Antibody variants against a DUF6457 domain-containing protein

The binder covers a mostly helical surface of a DUF6457 domain-containing protein from Microbacteriaceae, where aspartates, arginines and a histidine lie among small nonpolar residues.

Target sequence: MTTDAPTPAELDEWVARLAPELGLDAADVPTGRVLDLARDVAHGVARPGAPVSAFVVGLAVGRGLDLDEALARVDALLAERRD

The binder is an antibody Fv, starting from: VH: EVQLLESGGGLVQPGGSLRLSCAASGFTFSDSDMGWVRQAPGKGLEWVSSIESSKNRPYYADSVKGRFTISRDNSKNTLYLQMNSLRAEDTAVYYCAKTVSDAMVIYFDYWGQGTLVTVSS VL: DIQMTQSPSSLSASVGDRVTITCRASQYIINYVNWYQQKPGKAPKLLIYSASTLQSGVPSRFSGSGSGTDFTLTISSLQPEDFATYYCQQDYKYPLTFGQGTKVEIK

Modelled complex:
Amino acid sequence: MTTDAPTPAELDEWVARLAPELGLDAADVPTGRVLDLARDVAHGVARPGAPVSAFVVGLAVGRGLDLDEALARVDALLAERRD
Amino acid sequence: EVQLLESGGGLVQPGGSLRLSCAASGFTFSDSDMGWVRQAPGKGLEWVSSIESSKNRPYYADSVKGRFTISRDNSKNTLYLQMNSLRAEDTAVYYCAKTVSDAMVIYFDYWGQGTLVTVSS
Amino acid sequence: DIQMTQSPSSLSASVGDRVTITCRASQYIINYVNWYQQKPGKAPKLLIYSASTLQSGVPSRFSGSGSGTDFTLTISSLQPEDFATYYCQQDYKYPLTFGQGTKVEIK
Repeated sequence: MTTDAPTPAELDEWVARLAPELGLDAADVPTGRVLDLARDVAHGVARPGAPVSAFVVGLAVGRGLDLDEALARVDALLAERRD
Repeated sequence: EVQLLESGGGLVQPGGSLRLSCAASGFTFSDSDMGWVRQAPGKGLEWVSSIESSKNRPYYADSVKGRFTISRDNSKNTLYLQMNSLRAEDTAVYYCAKTVSDAMVIYFDYWGQGTLVTVSS
Repeated sequence: DIQMTQSPSSLSASVGDRVTITCRASQYIINYVNWYQQKPGKAPKLLIYSASTLQSGVPSRFSGSGSGTDFTLTISSLQPEDFATYYCQQDYKYPLTFGQGTKVEIK
């Protein structure tokens, strides 16, 4: 399961405004998991990889890939880079 | 106020070992990535190692891989650097440093005063 | 690895002078450059991050500019307490790398 790390209130407020503008329910946005992904990519690849990877995962999930599976695949790629 | 206090430096022979400690206070230690940066006498800054706050993944400069091990103990607010197989070129002041908490950044916003390691026969 | 080439290696200037230090990255790094000040016998102190953002508590005479590969630290009016060595550093990715430093001395 995902970590239970808290998200900044300002970020939650922004997502609550942004998601409906794009036709999405803010409750479906996994902000904490996206932030964890972003930190892992920034550390394991490069800092600008974080927003790009979040977008790529969003595209995959939007096309039907399960979020847990998508994140597991990213984790596997990051692990290969450390070896 | 953020405080980082290094200790454990000293004189050691080539091939020897030393463990550095960094006691941290004034911030939520478990939320910050931590690192070590060294400076040989009269020389510039060289990044040595960093460790993540959440998953404890370490990162090392090529010059120290396989010889140095970074670790942290969040219950003691303490960062460590185990240095094995020490060489003369490892002689430096070693600075403990922190990143901004819960950020995707990997630069250092606060530094300790350093501890001197001298590797000499 | 990303090499950071800093110039000049040293300079002498008078109090009140405008001082400019440059840093060039060996690849495109957007704005992931930081500047540190180090006085003799002291730890480095962060001055600027993200190429141009001033760290809290740093005097406004310090400024940073640049993007891509070429970056500049400027001291608009050099003060006696600005005698120090200045380092640029990239945090685009690991391994973190520093420029070789610029020593600023007063005439």

Binder residues carry VH or VL, and all others belong to the target. Numbering runs sequentially along each chain, without an antibody scheme. All structures and effects on binding come from a prediction model, and none is measured. Each variant is built on and compared with the working design, the best so far.

Once VH D33N in CDR-H1 and VL K93S in CDR-L3 are in the starting sequence, affinity is predicted to be lower. Beforehand, VH Asp33 hydrogen bonds to His43 and VL Lys93 rests against Ala46. The variant cannot be placed reliably, so its contacts are unknown. Losing a charged hydrogen bond acceptor or shortening the lysine could be responsible. Neither change is kept.

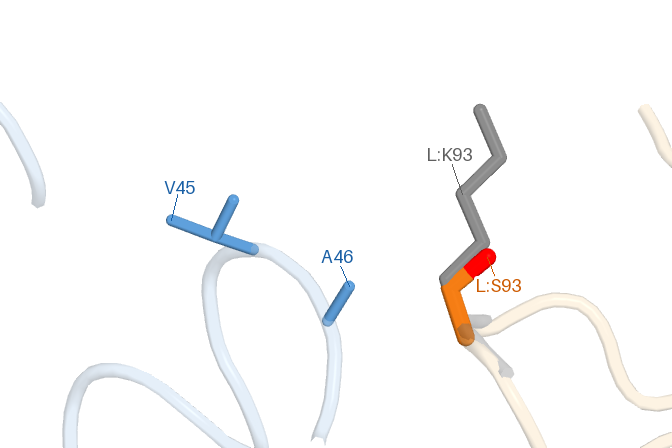
VL K93S near Val45 and Ala46, with the old side chain gray, the new one orange and target residues blue. In every panel, a dashed line is a polar contact in that particular model; a bond that most other predictions lack is treated as absent in the text.

With VH M104E and VH V105I, both in CDR-H3, the predicted binding outlook is positive. VH Met104 lies against Ala38 and Ala42, whereas the glutamate forms a salt bridge with Arg47. VH Val105 grazes Arg47, and the isoleucine grazes both Arg47 and His43. The new charge pair is a plausible explanation, though the two changes are not separated. This becomes the working design.

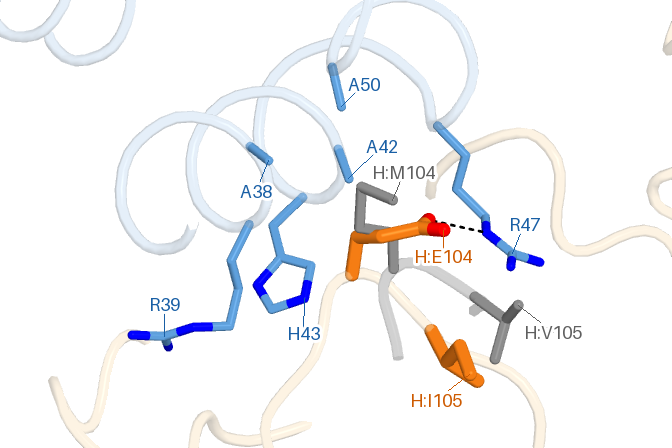
VH M104E and VH V105I among Ala38, Ala42, His43 and Arg47.

VH E104I in CDR-H3 with VL Y94V in CDR-L3 is flagged for a large drop in predicted affinity. Isoleucine cannot keep the salt bridge to Arg47, and valine replaces a ring that leans on His43. No dependable binding arrangement emerges, and either loss may contribute. The working design stands.

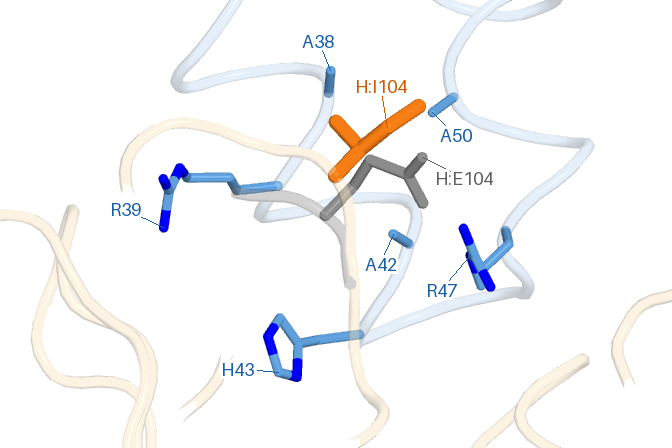
VH E104I near Ala38, Ala42 and Arg47.

For VH I106E in CDR-H3 and VL D91N in CDR-L3, the model expects binding to fall steeply. VH Glu106 forms a salt bridge with Arg47 in place of the isoleucine's nonpolar contact. VL Asp91 lies against that arginine and pairs with its charge, but the asparagine only brushes it. Hydrogen bonds from VH Ser54 to Arg39 and from the VH Pro58 backbone to Arg82 also disappear. An acid at one position apparently cannot substitute for the original pair, and both changes are dropped.

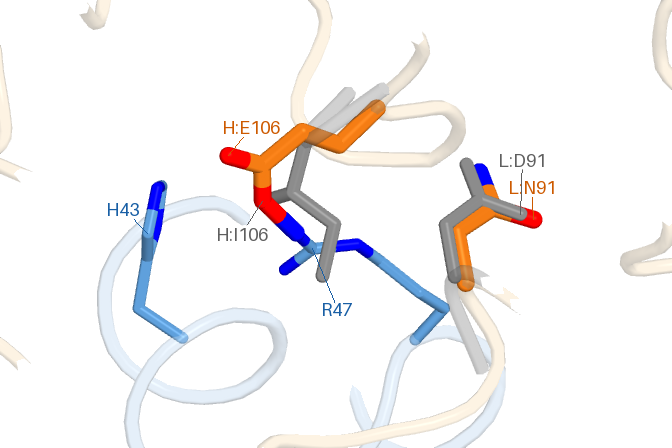
VH I106E and VL D91N beside His43 and Arg47.

Once CDR-H3 carries VH D102Y and VH E104Y, predicted affinity is lower. VH Asp102 has no persistent partner, while its replacement reaches Pro8. VH Tyr104 covers Ala38, Ala42 and Ala50 and makes a backbone hydrogen bond with Arg47, but the salt bridge is gone, as is the VH Pro58 bond to Arg82. Extra nonpolar contact seems not to repay these losses. The variant is set aside.

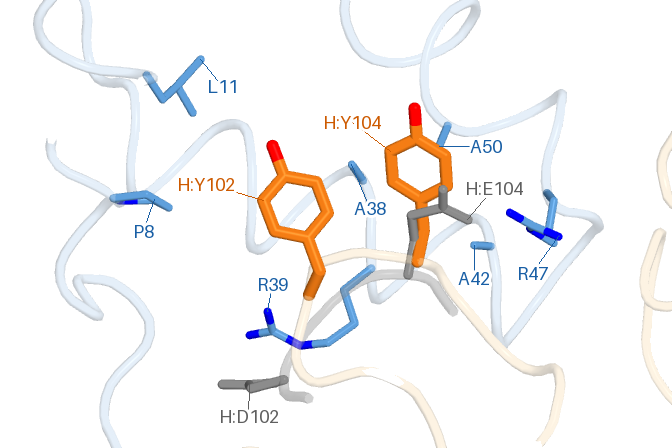
VH E104Y and VH D102Y near Pro8, Ala38, Ala42, Arg47 and Ala50.

The modelled outlook for VL Y32E in CDR-L1 with VL Y94N in CDR-L3 is strongly negative. In the working design, VL Tyr32 lies across Arg47 and Pro48, and VL Tyr94 meets His43. The variant's placement is too uncertain to read. Smaller polar side chains probably replace these broad rings poorly, even with an acid offered near Arg47. Both tyrosines stay.

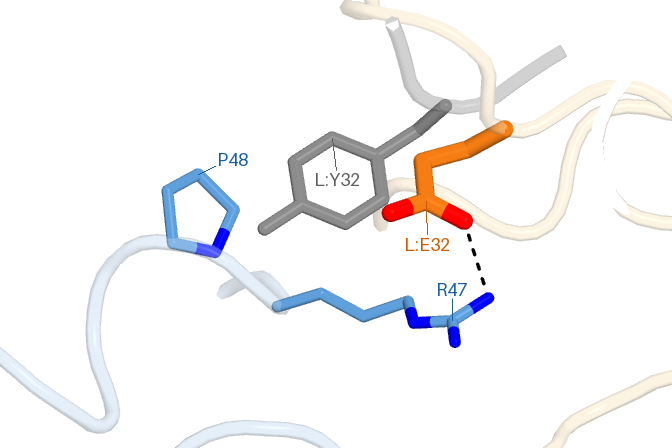
VL Y32E next to Arg47 and Pro48.

VH S54R and VH Y59W in CDR-H2, together with VH D102N and VH I106L in CDR-H3, are flagged for higher predicted affinity. VH Ser54 hydrogen bonds to Arg39, whereas the arginine lies along Asp36 and forms salt bridges with Asp36 and Asp40. VH Trp59 extends the tyrosine's His43 contact to Gly44 and Arg82. VH Asn102 gains a backbone hydrogen bond with Arg39, and VH Leu106 keeps the Arg47 contact.

Elsewhere, VH Lys55 pairs with Asp75, VH Glu104 meets Arg39 and VH Ile105 settles against Arg47. Better charge matching and a larger ring may both help, but no single change can be credited. All four enter the working design.

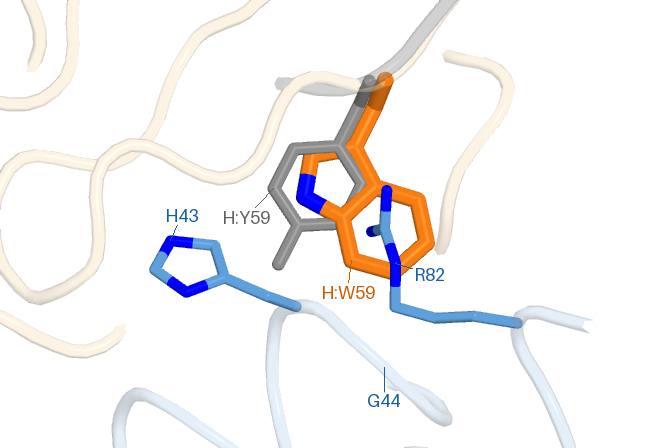
VH Y59W beside His43, Gly44 and Arg82.

For VH S32I in CDR-H1 and VH R57I in CDR-H2, the model expects binding to rise. VH position 32 makes no lasting contact with either side chain, and VH Ile57 touches Arg82 as the arginine does. VH Leu106 gains contact with His43, while hydrogen bonds from VH Glu52 to His43, VH Pro58 to Arg82 and VH Asn102 to Arg39 are lost. The contacts do not clearly explain the gain, although removing a positive charge beside Arg82 may relieve repulsion. Both changes are carried forward.

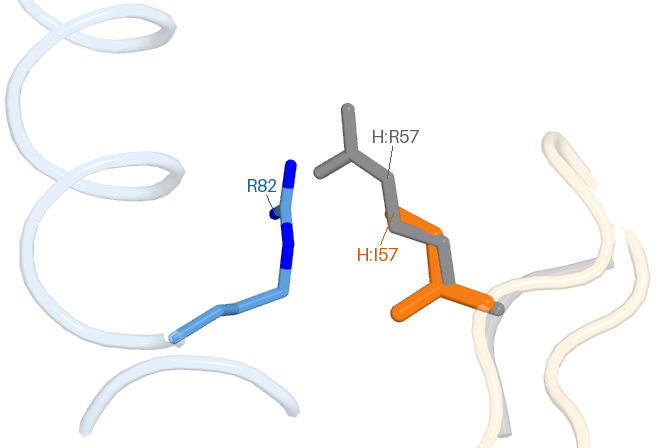
VH R57I next to Arg82.

Once VH R54S and VH W59Y restore the original CDR-H2 residues at those positions, affinity is predicted to be lower. The salt bridges to Asp36 and Asp40 vanish, leaving a serine that only skims Arg39 and Asp40. Either ring at VH position 59 touches His43. VH Glu52 no longer sits close to the like charge of Asp40, yet that relief appears insufficient. The result supports the arginine and tryptophan as a pair, with the salt bridges the more visible difference, and both stay.

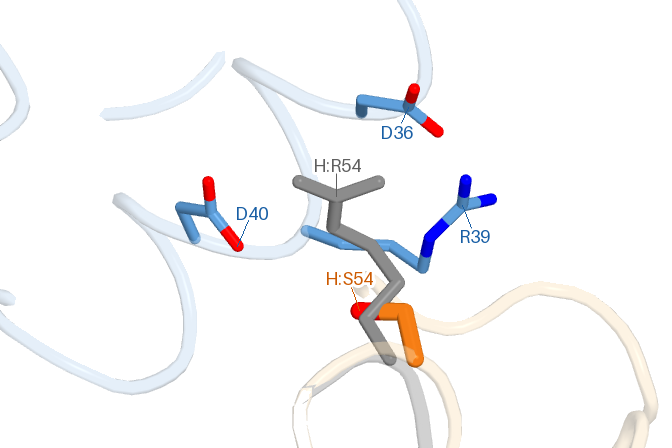
VH R54S near Asp36, Arg39 and Asp40.

VH E104Q in CDR-H3 with VL Y32L in CDR-L1 has a negative predicted outlook. Glutamine keeps the glutamate's current contacts with Ala38 and Arg39 and its backbone hydrogen bond with Arg47, and adds Ala42, but it cannot form the salt bridge. VL Leu32 holds Arg47 and loses Pro48, while VH Ile105 slips off Arg47. Similar shape without the charge may be inadequate, though the missing ring could matter as much. Neither change is kept.

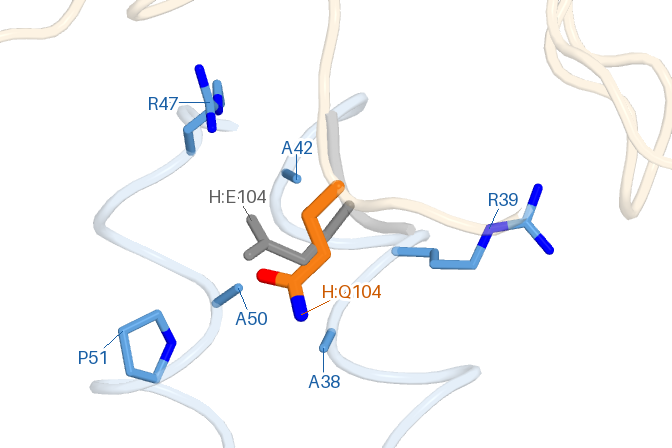
VH E104Q among Ala38, Arg39, Ala42 and Arg47.

The same VH E104Q and VL Y32L, joined by VH R54N in CDR-H2 and VL Y94T in CDR-L3, are flagged for much lower predicted affinity. The Arg47 salt bridge and the VL Tyr32 contact with Pro48 are again lost, and VH Ile105 again leaves Arg47. In addition, VH Asn54 rests on Arg39 instead of pairing with the aspartates, and VL Thr94 hardly reaches His43. The deeper fall suggests that at least one of these two added changes carries its own cost. The working design stands.

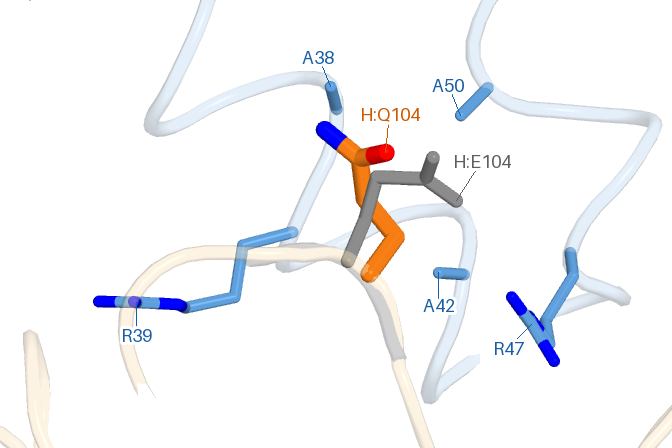
VH E104Q with Ala38, Ala42, Arg47 and Ala50.

For VH R54Y in CDR-H2, VH S101N in CDR-H3, VL S50D in CDR-L2 and VL Y92H in CDR-L3, the model expects binding to fall sharply. VH Tyr54 hydrogen bonds to Asp36 and touches Arg39, but gives up both salt bridges, and VH Lys55 loses Asp75. VL His92 keeps the Pro48 contact and the backbone bond with Arg47 but loses Ala46.

Neither serine has a regular partner, whereas VH Asn101 bonds with Asp4 and Ala5 and VL Asp50 forms a salt bridge with Arg47. VH Asn102 also reaches Thr3, and VH Ala103 meets Arg39. These additions seem not to offset the lost charge pairs, and the variant is dropped.

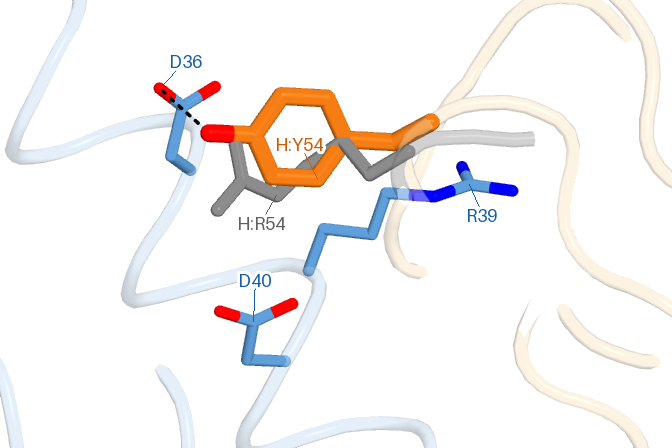
VH R54Y beside Asp36, Arg39 and Asp40.

Once VH I105V in CDR-H3 and VL D91L in CDR-L3 are present, predicted affinity is far lower. Both original residues touch Arg47, and the model cannot settle on a placement without them. Valine is the starting residue at VH position 105, so suspicion falls more on the leucine, which removes a salt bridge. That reading fits the earlier variant containing VL D91N, though neither isolates it. Both changes are discarded.

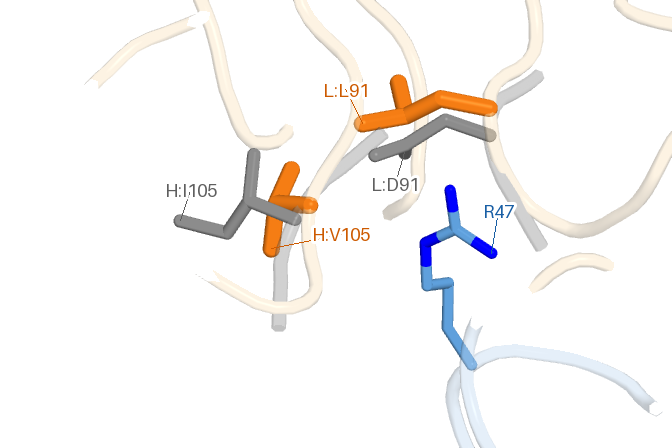
VH I105V and VL D91L around Arg47.

The predicted outlook for VL T53P in CDR-L2 with VL Y92F in CDR-L3 is about neutral. VL position 53 has no consistent target contact either way. Phenylalanine reproduces the tyrosine's contacts with Ala46 and Pro48 and its backbone-to-backbone hydrogen bond with Arg47, suggesting that the hydroxyl is dispensable. With no clear gain, the working design is unchanged.

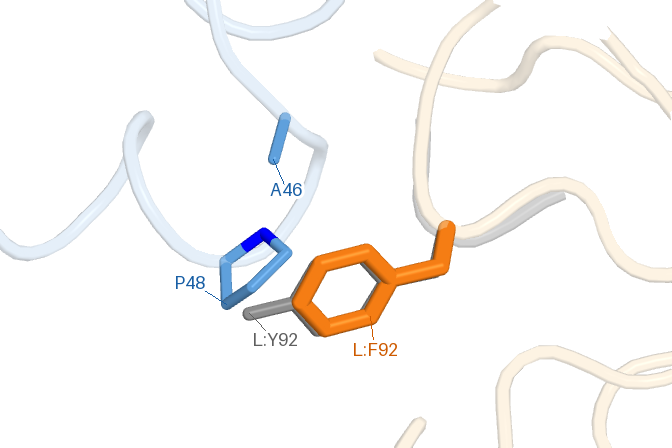
VL Y92F against Ala46 and Pro48.

VH I105G in CDR-H3 with VL Y92E in CDR-L3 is flagged for a large loss of predicted affinity. Glycine removes a side chain that rests on Arg47 and may loosen the loop. Glutamate puts a charge where a ring covers nonpolar Ala46 and Pro48. These explanations are tentative, since no trustworthy complex is obtained. Neither change is kept.

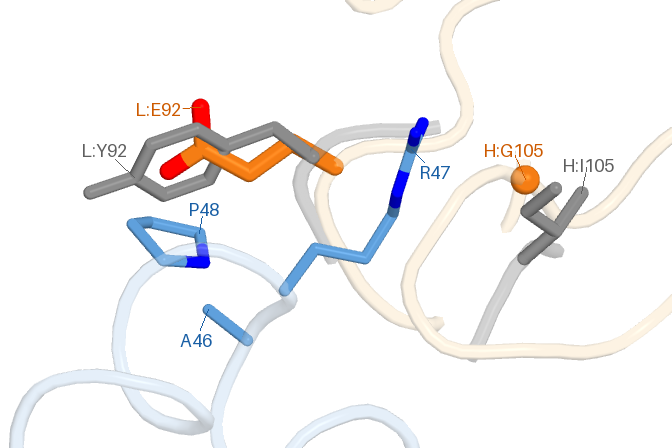
VL Y92E and VH I105G near Ala46, Arg47 and Pro48.

For VH D33E in CDR-H1, VH L106N and VH D109N in CDR-H3, and VL Y94Q in CDR-L3, the model expects binding to fall a long way. VH Glu33 retains the hydrogen bond to His43, and VL Gln94 still touches it. VH Asn106 trades nonpolar contact with His43 and Arg47 for a hydrogen bond to His43, and VH position 109, previously unengaged, bonds to Asp4.

The whole binder shifts. VH Glu52 leaves His43 and Asp40 to pair with Arg39, VH Lys55 approaches the like charge of Arg39, and VH Arg54 no longer lies against Asp36. Polar replacements around His43 may seat the antibody less well. The variant is set aside.

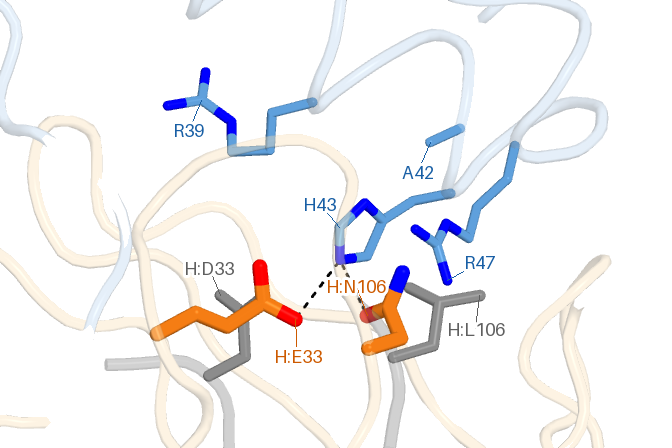
VH L106N and VH D33E near Arg39, His43 and Arg47.

Once VH E52R in CDR-H2 and VH E104S in CDR-H3 are introduced, affinity is predicted to be lower. VH Glu52 touches His43 but sits near negative Asp40. The arginine pairs with Asp36 and Asp40, yet crowds positive Arg39 and may compete with VH Arg54, which loses its Asp40 salt bridge. VH Lys55 moves from Asp75 to Asp40. VH Ser104 retains only the backbone bond with Arg47, so lost charge pairing there could also explain the decline. Neither change is kept.

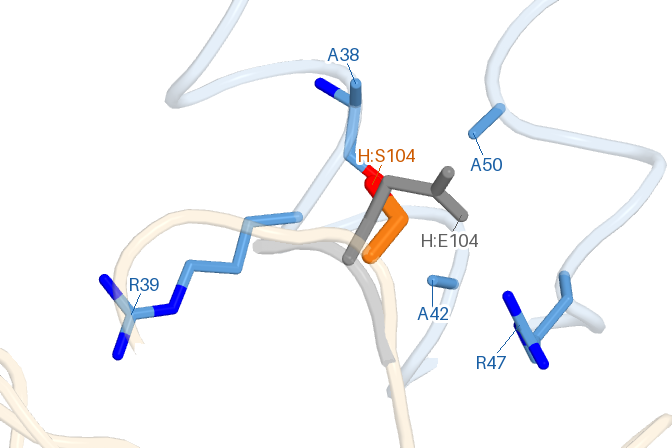
VH E104S near Ala38, Arg39 and Arg47.

The best design overall carries VH S32I, S54R, R57I, Y59W, D102N, M104E, V105I and I106L, with VL unchanged. It is predicted to bind far better than the start, with moderate confidence in the modelled interface.

Final sequence: VH: EVQLLESGGGLVQPGGSLRLSCAASGFTFSDIDMGWVRQAPGKGLEWVSSIESRKNIPWYADSVKGRFTISRDNSKNTLYLQMNSLRAEDTAVYYCAKTVSNAEILYFDYWGQGTLVTVSS VL: DIQMTQSPSSLSASVGDRVTITCRASQYIINYVNWYQQKPGKAPKLLIYSASTLQSGVPSRFSGSGSGTDFTLTISSLQPEDFATYYCQQDYKYPLTFGQGTKVEIK

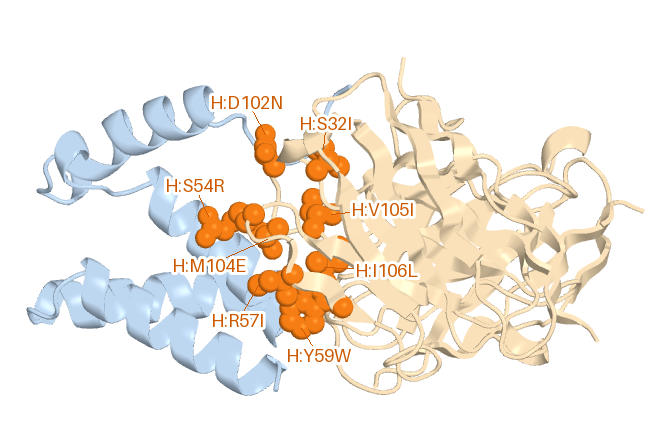
The final complex, with the target pale blue, the binder pale orange and side chains that differ from the start as orange spheres.

The predictions favor surrounding Arg47 with both charge and nonpolar bulk: acids at VH 104 and VL 91, aliphatic side chains at VH 105 and VH 106, and tyrosine at VL 32. Ala46 and Pro48 suit tyrosine or phenylalanine at VL 92. Around His43, they favor VH Asp33 as a hydrogen bond partner, with rings at VH 59 and VL 94. On the acidic side, VH Arg54 pairs with Asp36 and Asp40 and VH Lys55 with Asp75, while uncharged VH Ile57 sits beside Arg82.

The predictions disfavor removing those charge pairs, swapping the interface rings for smaller or polar side chains, and making VH 106 polar. Extra salt bridges or contacts with the target's N-terminal loop do not rescue variants that give up established interactions. Because every variant combines changes, these preferences are firmer for groups of positions than for any one residue.